# Side-chain recognition in a series of nanobody variants

The target is an FeS cluster biogenesis domain-containing protein.

Target sequence: MELHISSLAKERLKKSLGDQPGYFKLFYDTEGCGCNGIIVILIVDQPEQFDVEIDSNLFPFLVDPKQQHNLDESMKLDAEENYPAYKLSSDSNSFGSNIRVRDIRGSKTTTDESSSCLLS

Starting nanobody, numbered sequentially along the chain: EVQLVESGGGVVQPGRSLRLSCAASGFSLSDNLMHWVRQAPGKGLEWIGNIWGDGVIQYNPSLKSLVTISRDDSTNTLYLQMNSLRAEDTAIYYCARSLGYVPPSYVFLIFYWGKGTLVTVSS

Every structure and outcome described here is computed, and none rests on a binding measurement.

## Step 1. Gln58 to Asp

Mutating Gln58 to Asp in the nanobody's CDR2 is predicted to weaken binding. The glutamine has no persistent contact with the target, yet the variant cannot be placed on it reliably. The contacts do not explain this loss, and the starting design remains the incumbent, the best so far.

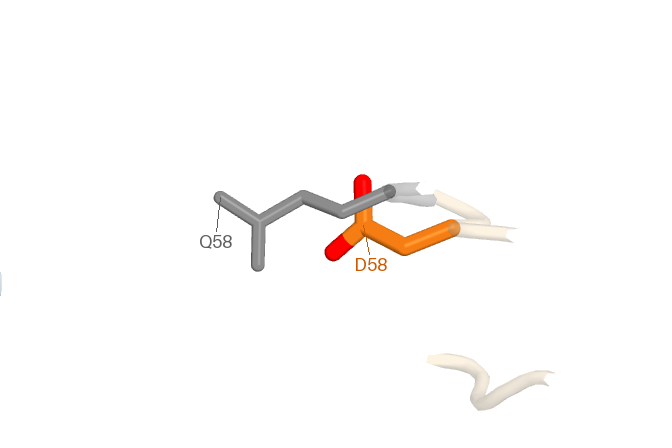
Nanobody Gln58 to Asp, with the old side chain gray and the new one orange; target residues, blue in other close-ups, are too distant to appear. Here and below, any dashes link polar atoms that lie close in one sampled model; the discussion ignores those that don't recur across predictions.

## Step 2. Tyr101 to Arg

In CDR3, Tyr101 to Arg is predicted to be harmful. The tyrosine rests against target Leu17 and Gln20, hydrogen-bonds to the Gly18 backbone, and pairs its own backbone with that of Gly22. Arginine yields no dependable model of the complex, perhaps because a flexible, charged chain replaces a ring on a partly nonpolar surface.

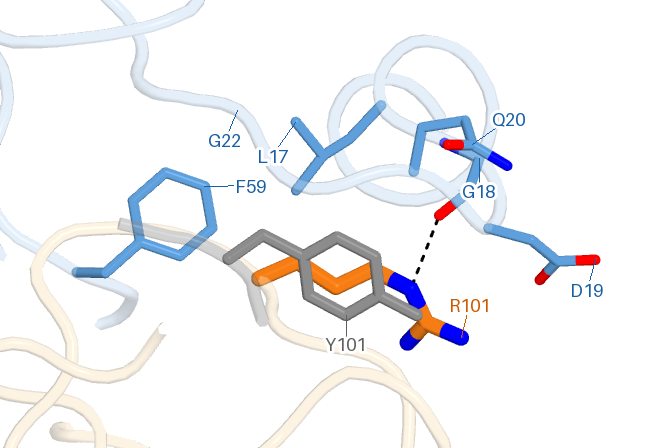
Tyr101 to Arg, with target Leu17, Gly18, Gln20 and Gly22.

## Step 3. Gly100 to His

The predicted effect of Gly100 to His, also in CDR3, is negative. Glycine only grazes target Gly22, Tyr23 and Phe59, and with histidine the bound arrangement becomes uncertain. The ring may lack room, or the loop may need glycine's backbone freedom.

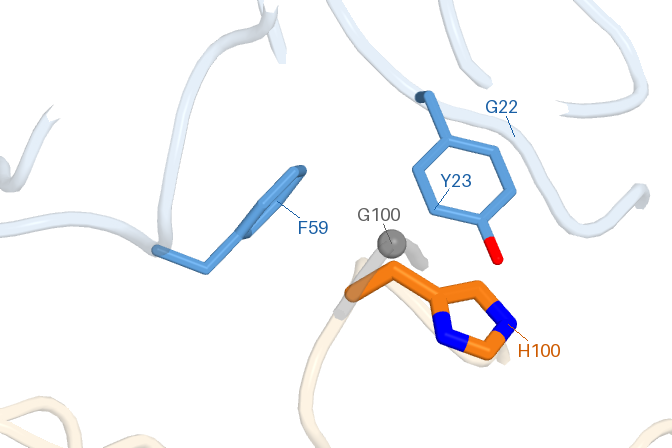
Gly100 to His beside target Gly22, Tyr23 and Phe59.

## Step 4. Gln58 to Asp and Phe111 to Gln

Together, Gln58 to Asp in CDR2 and Phe111 to Gln in CDR3 are predicted to stabilize the complex. Nanobody position 58 still has no lasting partner. Phe111 had none either, but the amide of Gln111 hydrogen-bonds to target Tyr23. Since Asp58 alone is unfavorable in step 1, the gain appears to come from Gln111. Both mutations pass into the new incumbent.

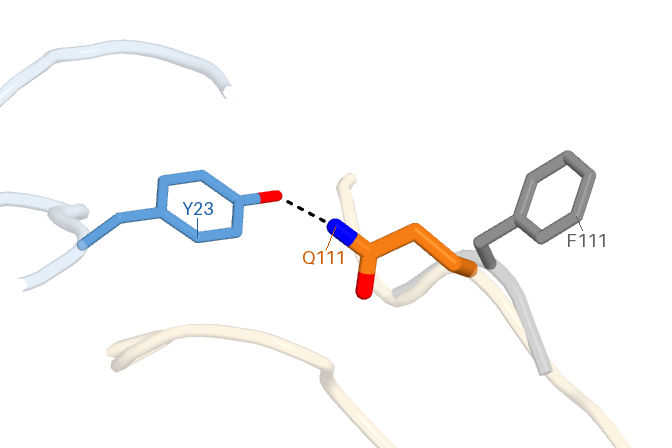
Phe111 to Gln beside target Tyr23.

## Step 5. Asn32 to Met and Asp54 to Tyr

A variant with Asn32 to Met in CDR1 and Asp54 to Tyr in CDR2 is predicted to bind far more weakly. In the incumbent, Asn32 lies against target Pro60, while Asp54 forms a salt bridge with target Lys10 and a backbone hydrogen bond with Asn57. No convincing complex emerges for the variant. Losing the charge pair is a plausible cause, although the mutations are not separated.

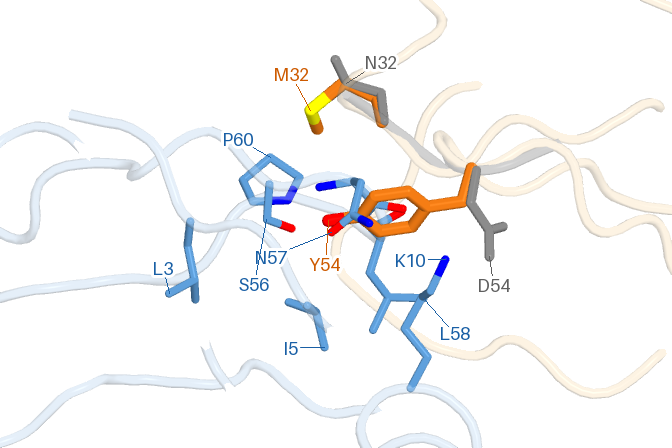
Asn32 to Met and Asp54 to Tyr, overlaid on the earlier pose near target Lys10, Asn57 and Pro60.

## Step 6. Trp52 to His and Tyr106 to Asn

Combining Trp52 to His in CDR2 with Tyr106 to Asn in CDR3 is predicted to be very harmful. Trp52 covers target Lys14, Leu58 and Phe59; Tyr106 meets target Pro21 and hydrogen-bonds to Gln20. The variant has no well-defined position on the target. Both replacements offer less surface for packing, and either could be responsible.

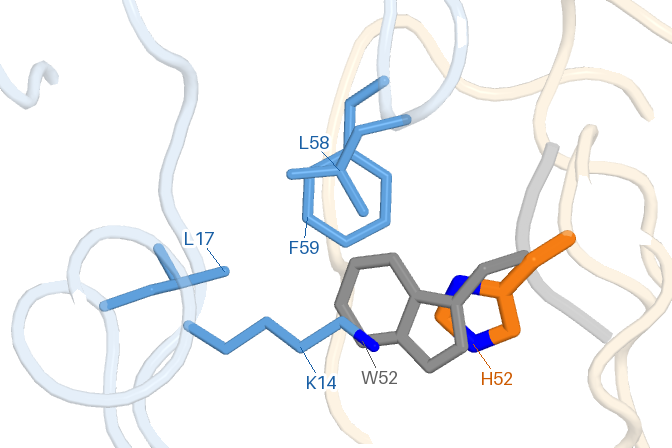
Trp52 to His among target Lys14, Leu17, Leu58 and Phe59.

## Step 7. Asn32 to Phe and Trp52 to Ile

Asn32 to Phe in CDR1, paired with Trp52 to Ile in CDR2, is predicted to destabilize the complex greatly. The original residues contact target Pro60 and the Lys14, Leu58 and Phe59 patch, respectively; their replacements cannot be located with confidence. Isoleucine may be hydrophobic enough but lack the indole's broad face, though Phe32 could also account for the loss.

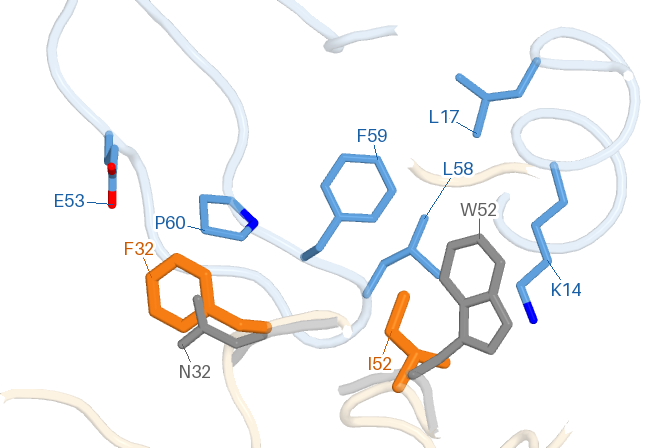
Asn32 to Phe and Trp52 to Ile, superimposed on the earlier pose with target Lys14, Leu58, Phe59 and Pro60.

## Step 8. Tyr101 to Pro

With Tyr101 to Pro in CDR3, the nanobody is predicted to bind more weakly. The incumbent's tyrosine sits against target Leu17, Gln20 and Phe59 and shares a backbone hydrogen bond with Gly22. Proline removes the aromatic ring and the backbone NH while constraining the loop, any of which could explain why no reliable binding geometry appears.

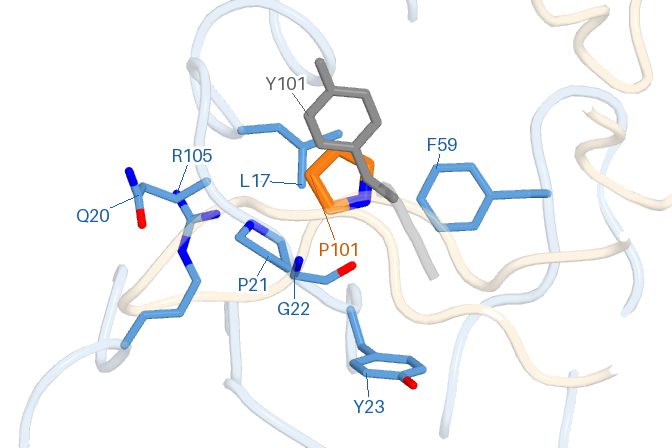
Tyr101 to Pro, laid onto the earlier pose near target Leu17, Gln20, Gly22 and Phe59.

## Step 9. Asp31 to Glu

Asp31 to Glu in CDR1 is predicted to be helpful. Both side chains lie against target Asp55 despite sharing its charge, and glutamate also approaches target Glu2. A longer chain might position its carboxylate more comfortably, but the contacts offer no clear explanation. Glu31 joins the incumbent.

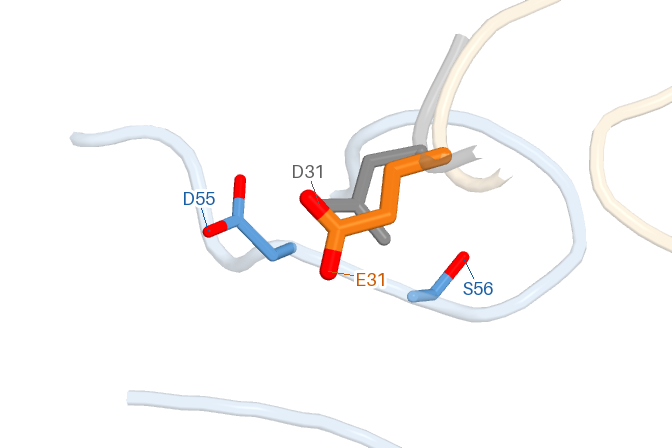
Asp31 to Glu beside target Asp55 and Ser56.

## Step 10. Tyr101 to Phe

Changing Tyr101 to Phe in CDR3 has a negative predicted effect. Phenylalanine keeps the contacts with target Leu17, Gln20 and Gly22 and adds Asp19, but loses Phe59, which nanobody Leu33 now touches. The hydroxyl therefore seems to matter, possibly through the bond to target Gly18 seen in the starting model, although the present incumbent's model lacks that bond.

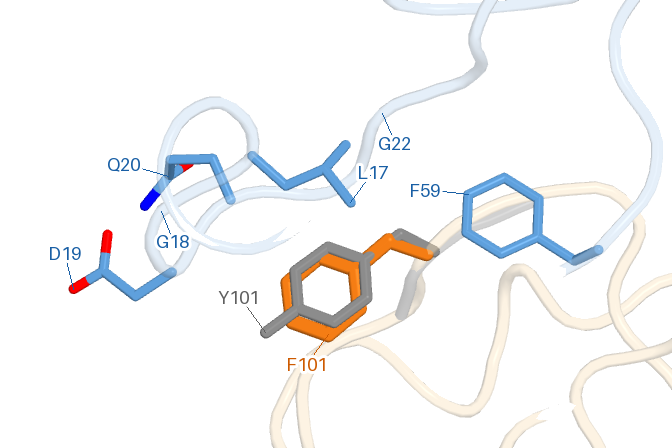
Tyr101 to Phe with target Leu17, Gly18, Asp19, Gln20, Gly22 and Phe59.

## Step 11. Gly53 to Gln

The CDR2 mutation Gly53 to Gln is predicted to weaken binding sharply. Glycine makes a main-chain hydrogen bond with target Leu58, whereas the variant finds no trustworthy placement. Such a close approach between backbones may leave little space for a side chain.

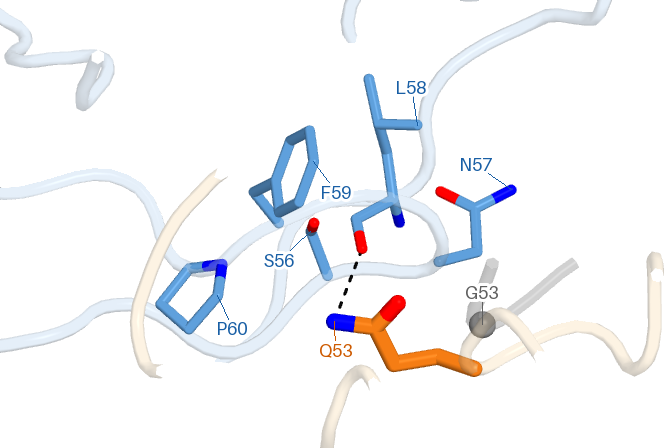
Gly53 to Gln alongside the target segment from Ser56 to Pro60.

## Step 12. Leu99 to Arg and Tyr106 to Phe

The CDR3 pair Leu99 to Arg and Tyr106 to Phe is predicted to destabilize the complex. Arg99 trades leucine's packing against target Tyr23 for a salt bridge with target Glu53. Phe106 stays on target Pro21 but lacks the hydroxyl to bond with Gln20. The new charge pair apparently fails to repay these losses, whose separate costs are unknown.

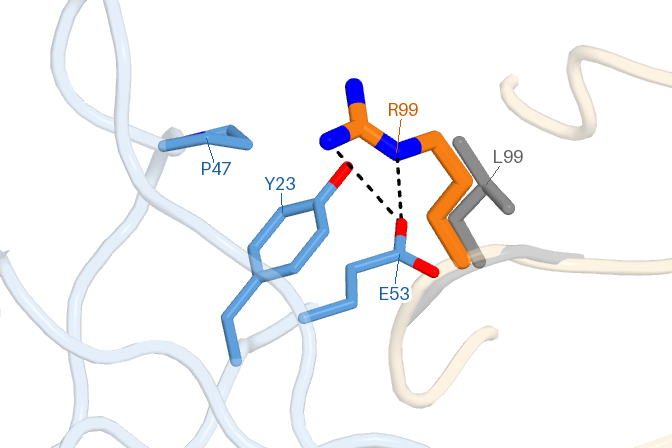
Leu99 to Arg near target Tyr23, Pro47 and Glu53.

## Step 13. Asp54 to Gln

For Asp54 to Gln in CDR2, the predicted effect is strongly negative. Aspartate pairs with target Lys10 and bonds through its backbone to Asn57; the longer, neutral glutamine leaves the complex poorly defined. This single mutation supports the inference from step 5 that a short acid suits the site.

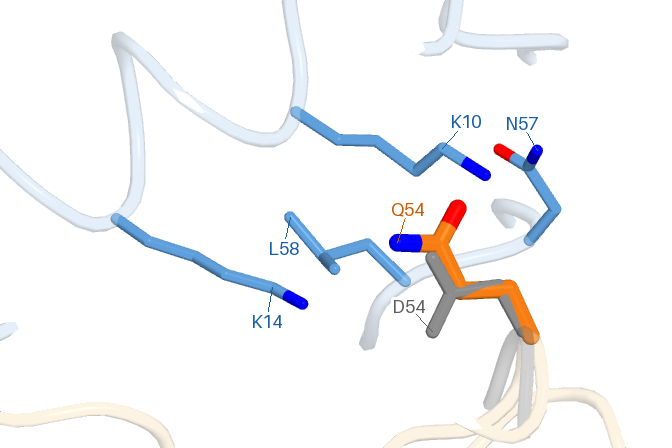
Asp54 to Gln, overlaid on the earlier pose with target Lys10, Lys14, Asn57 and Leu58.

## Step 14. Leu99 to Tyr and Tyr101 to Leu

Making Leu99 to Tyr and Tyr101 to Leu together in CDR3 is predicted to be severely harmful. Before the exchange, Leu99 contacts target Tyr23, and Tyr101 contacts target Leu17, Gln20, Gly22 and Phe59. Afterward no interface can be assigned reliably. The result fits the other losses on replacing Tyr101, but added bulk at position 99 may contribute.

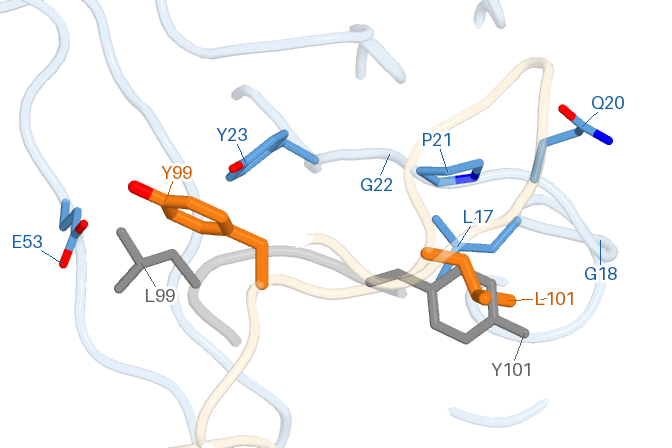
Leu99 to Tyr and Tyr101 to Leu, laid onto the earlier pose near target Leu17, Gln20, Gly22 and Tyr23.

## Step 15. Val56 to Asp

With Val56 to Asp in CDR2, the nanobody is predicted to bind far more tightly. Valine merely brushes target Lys14, whereas aspartate settles against Lys10 and forms salt bridges with both lysines, apparently outweighing repulsion from nearby target Glu11.

Neighboring contacts shift too. Nanobody Asp58, carried since step 4, now pairs with target Lys14, and target Leu58 packs against nanobody Asp54 instead of Trp52. The likely benefit is an acidic loop matched to the lysines of a target helix. This variant becomes the incumbent.

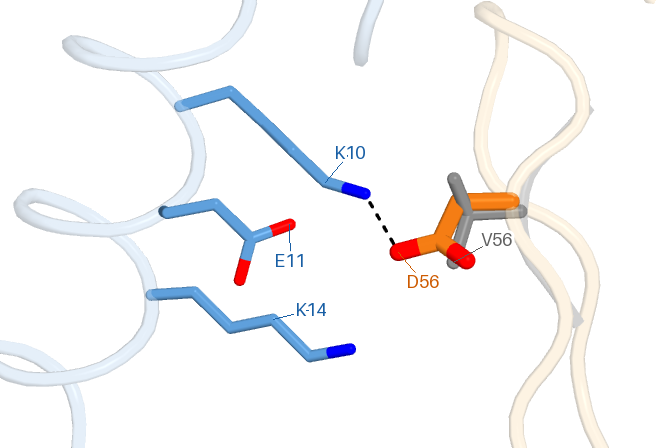
Val56 to Asp facing target Lys10, Glu11 and Lys14.

## Step 16. Gly53 to Arg

Gly53 to Arg in CDR2 is predicted to destabilize the complex severely. The incumbent retains glycine's backbone bond to target Leu58, but the variant has no credible bound arrangement. Since neutral glutamine also fares badly here, size or backbone geometry is a likelier cause than charge alone.

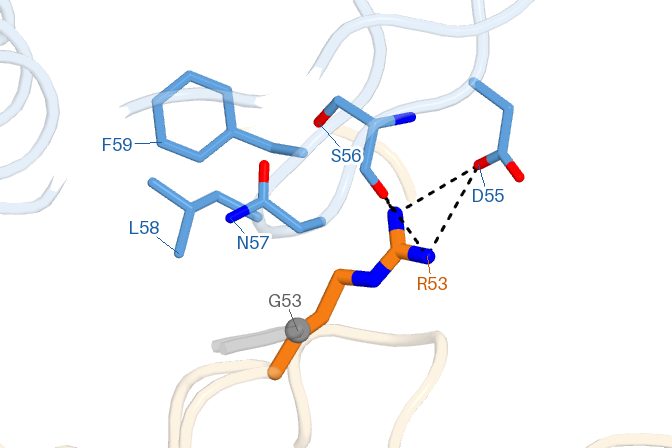
Gly53 to Arg alongside the target segment from Asp55 to Phe59.

## Step 17. Pro103 to Ala

Much weaker binding is predicted for Pro103 to Ala in CDR3. Proline fits against target Asp19, Gln20 and Pro21, while alanine reaches only Asp19 and Gln20. Beyond the lost packing, removing the ring probably loosens the loop, raising the cost of ordering it on the target.

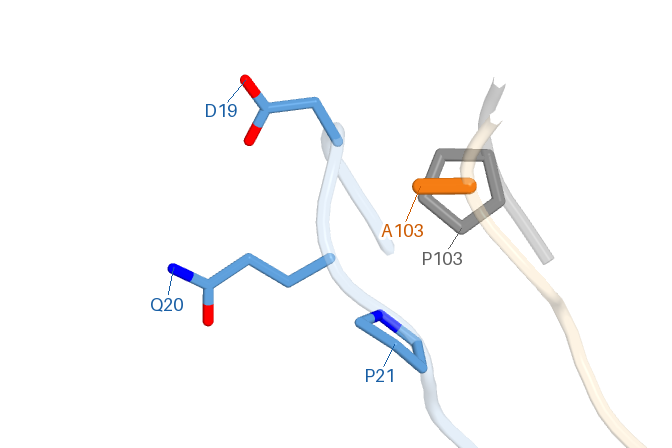
Pro103 to Ala against target Asp19, Gln20 and Pro21.

## Step 18. Asp56 to Asn and Tyr101 to Phe

Asp56 to Asn in CDR2 and Tyr101 to Phe in CDR3 have a strongly negative predicted effect together. Neutral Asn56 gives up the salt bridges to target Lys10 and Lys14 and only skims the latter. Nanobody Asp58 also loses its bridge, and target Leu58 returns from nanobody Asp54 to Trp52. Phe101 loses contact with target Phe59 and the hydrogen bond to Gly18. The penalty exceeds that of step 10, suggesting that the missing charge contributes, although the incumbents differ.

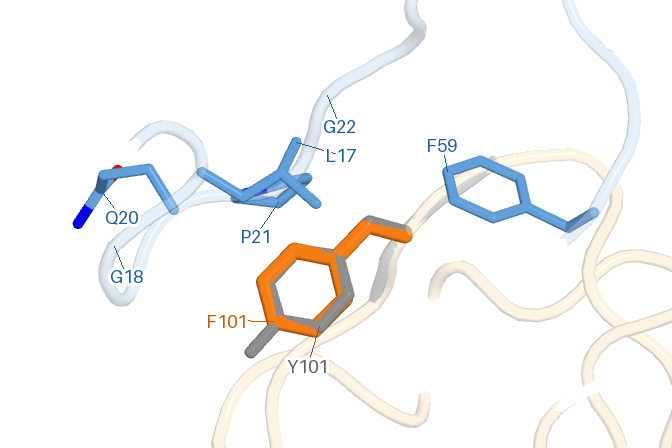
Tyr101 to Phe among target Leu17, Gly18, Gln20, Gly22 and Phe59.

## What the target asks of a binder

The best design overall is the incumbent from step 15. It carries Asp31 to Glu, Val56 to Asp, Gln58 to Asp and Phe111 to Gln, has a confidently modelled interface, and is predicted to bind far more tightly than the start.

Final sequence: EVQLVESGGGVVQPGRSLRLSCAASGFSLSENLMHWVRQAPGKGLEWIGNIWGDGDIDYNPSLKSLVTISRDDSTNTLYLQMNSLRAEDTAIYYCARSLGYVPPSYVFLIQYWGKGTLVTVSS

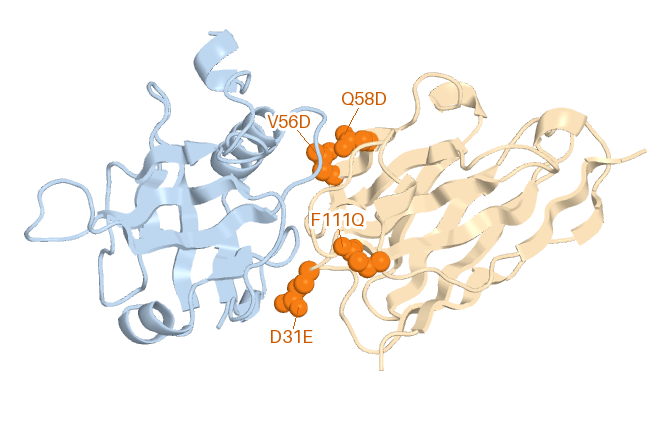
The whole final complex, with the target pale blue, the nanobody pale orange and the side chains that differ from the start as orange spheres.

The predictions favor short acidic side chains at nanobody positions 54 and 56, facing target Lys10 and Lys14. Asp58 joins this network only alongside Asp56 and is unfavorable alone. In the same loop, they favor Gly53 for close backbone pairing and probably the broad ring of Trp52, which is replaced only in double mutants.

In CDR3, the preferred residues are Tyr101, with both ring and hydroxyl, and rigid Pro103, set against the target loop from Gly18 to Gly22. Nanobody Tyr106 and Leu109 add packing on target Pro21, and Gln111 offers a polar partner to target Tyr23. In CDR1, Leu33 meets target Phe59, and glutamate is preferred to aspartate at position 31 for unclear reasons.

The predictions argue against adding bulk at nanobody Gly53 or Gly100, neutralizing the acids that face the lysines, replacing Tyr101 or Pro103, or assuming that a new salt bridge will repay lost packing and hydrogen bonding.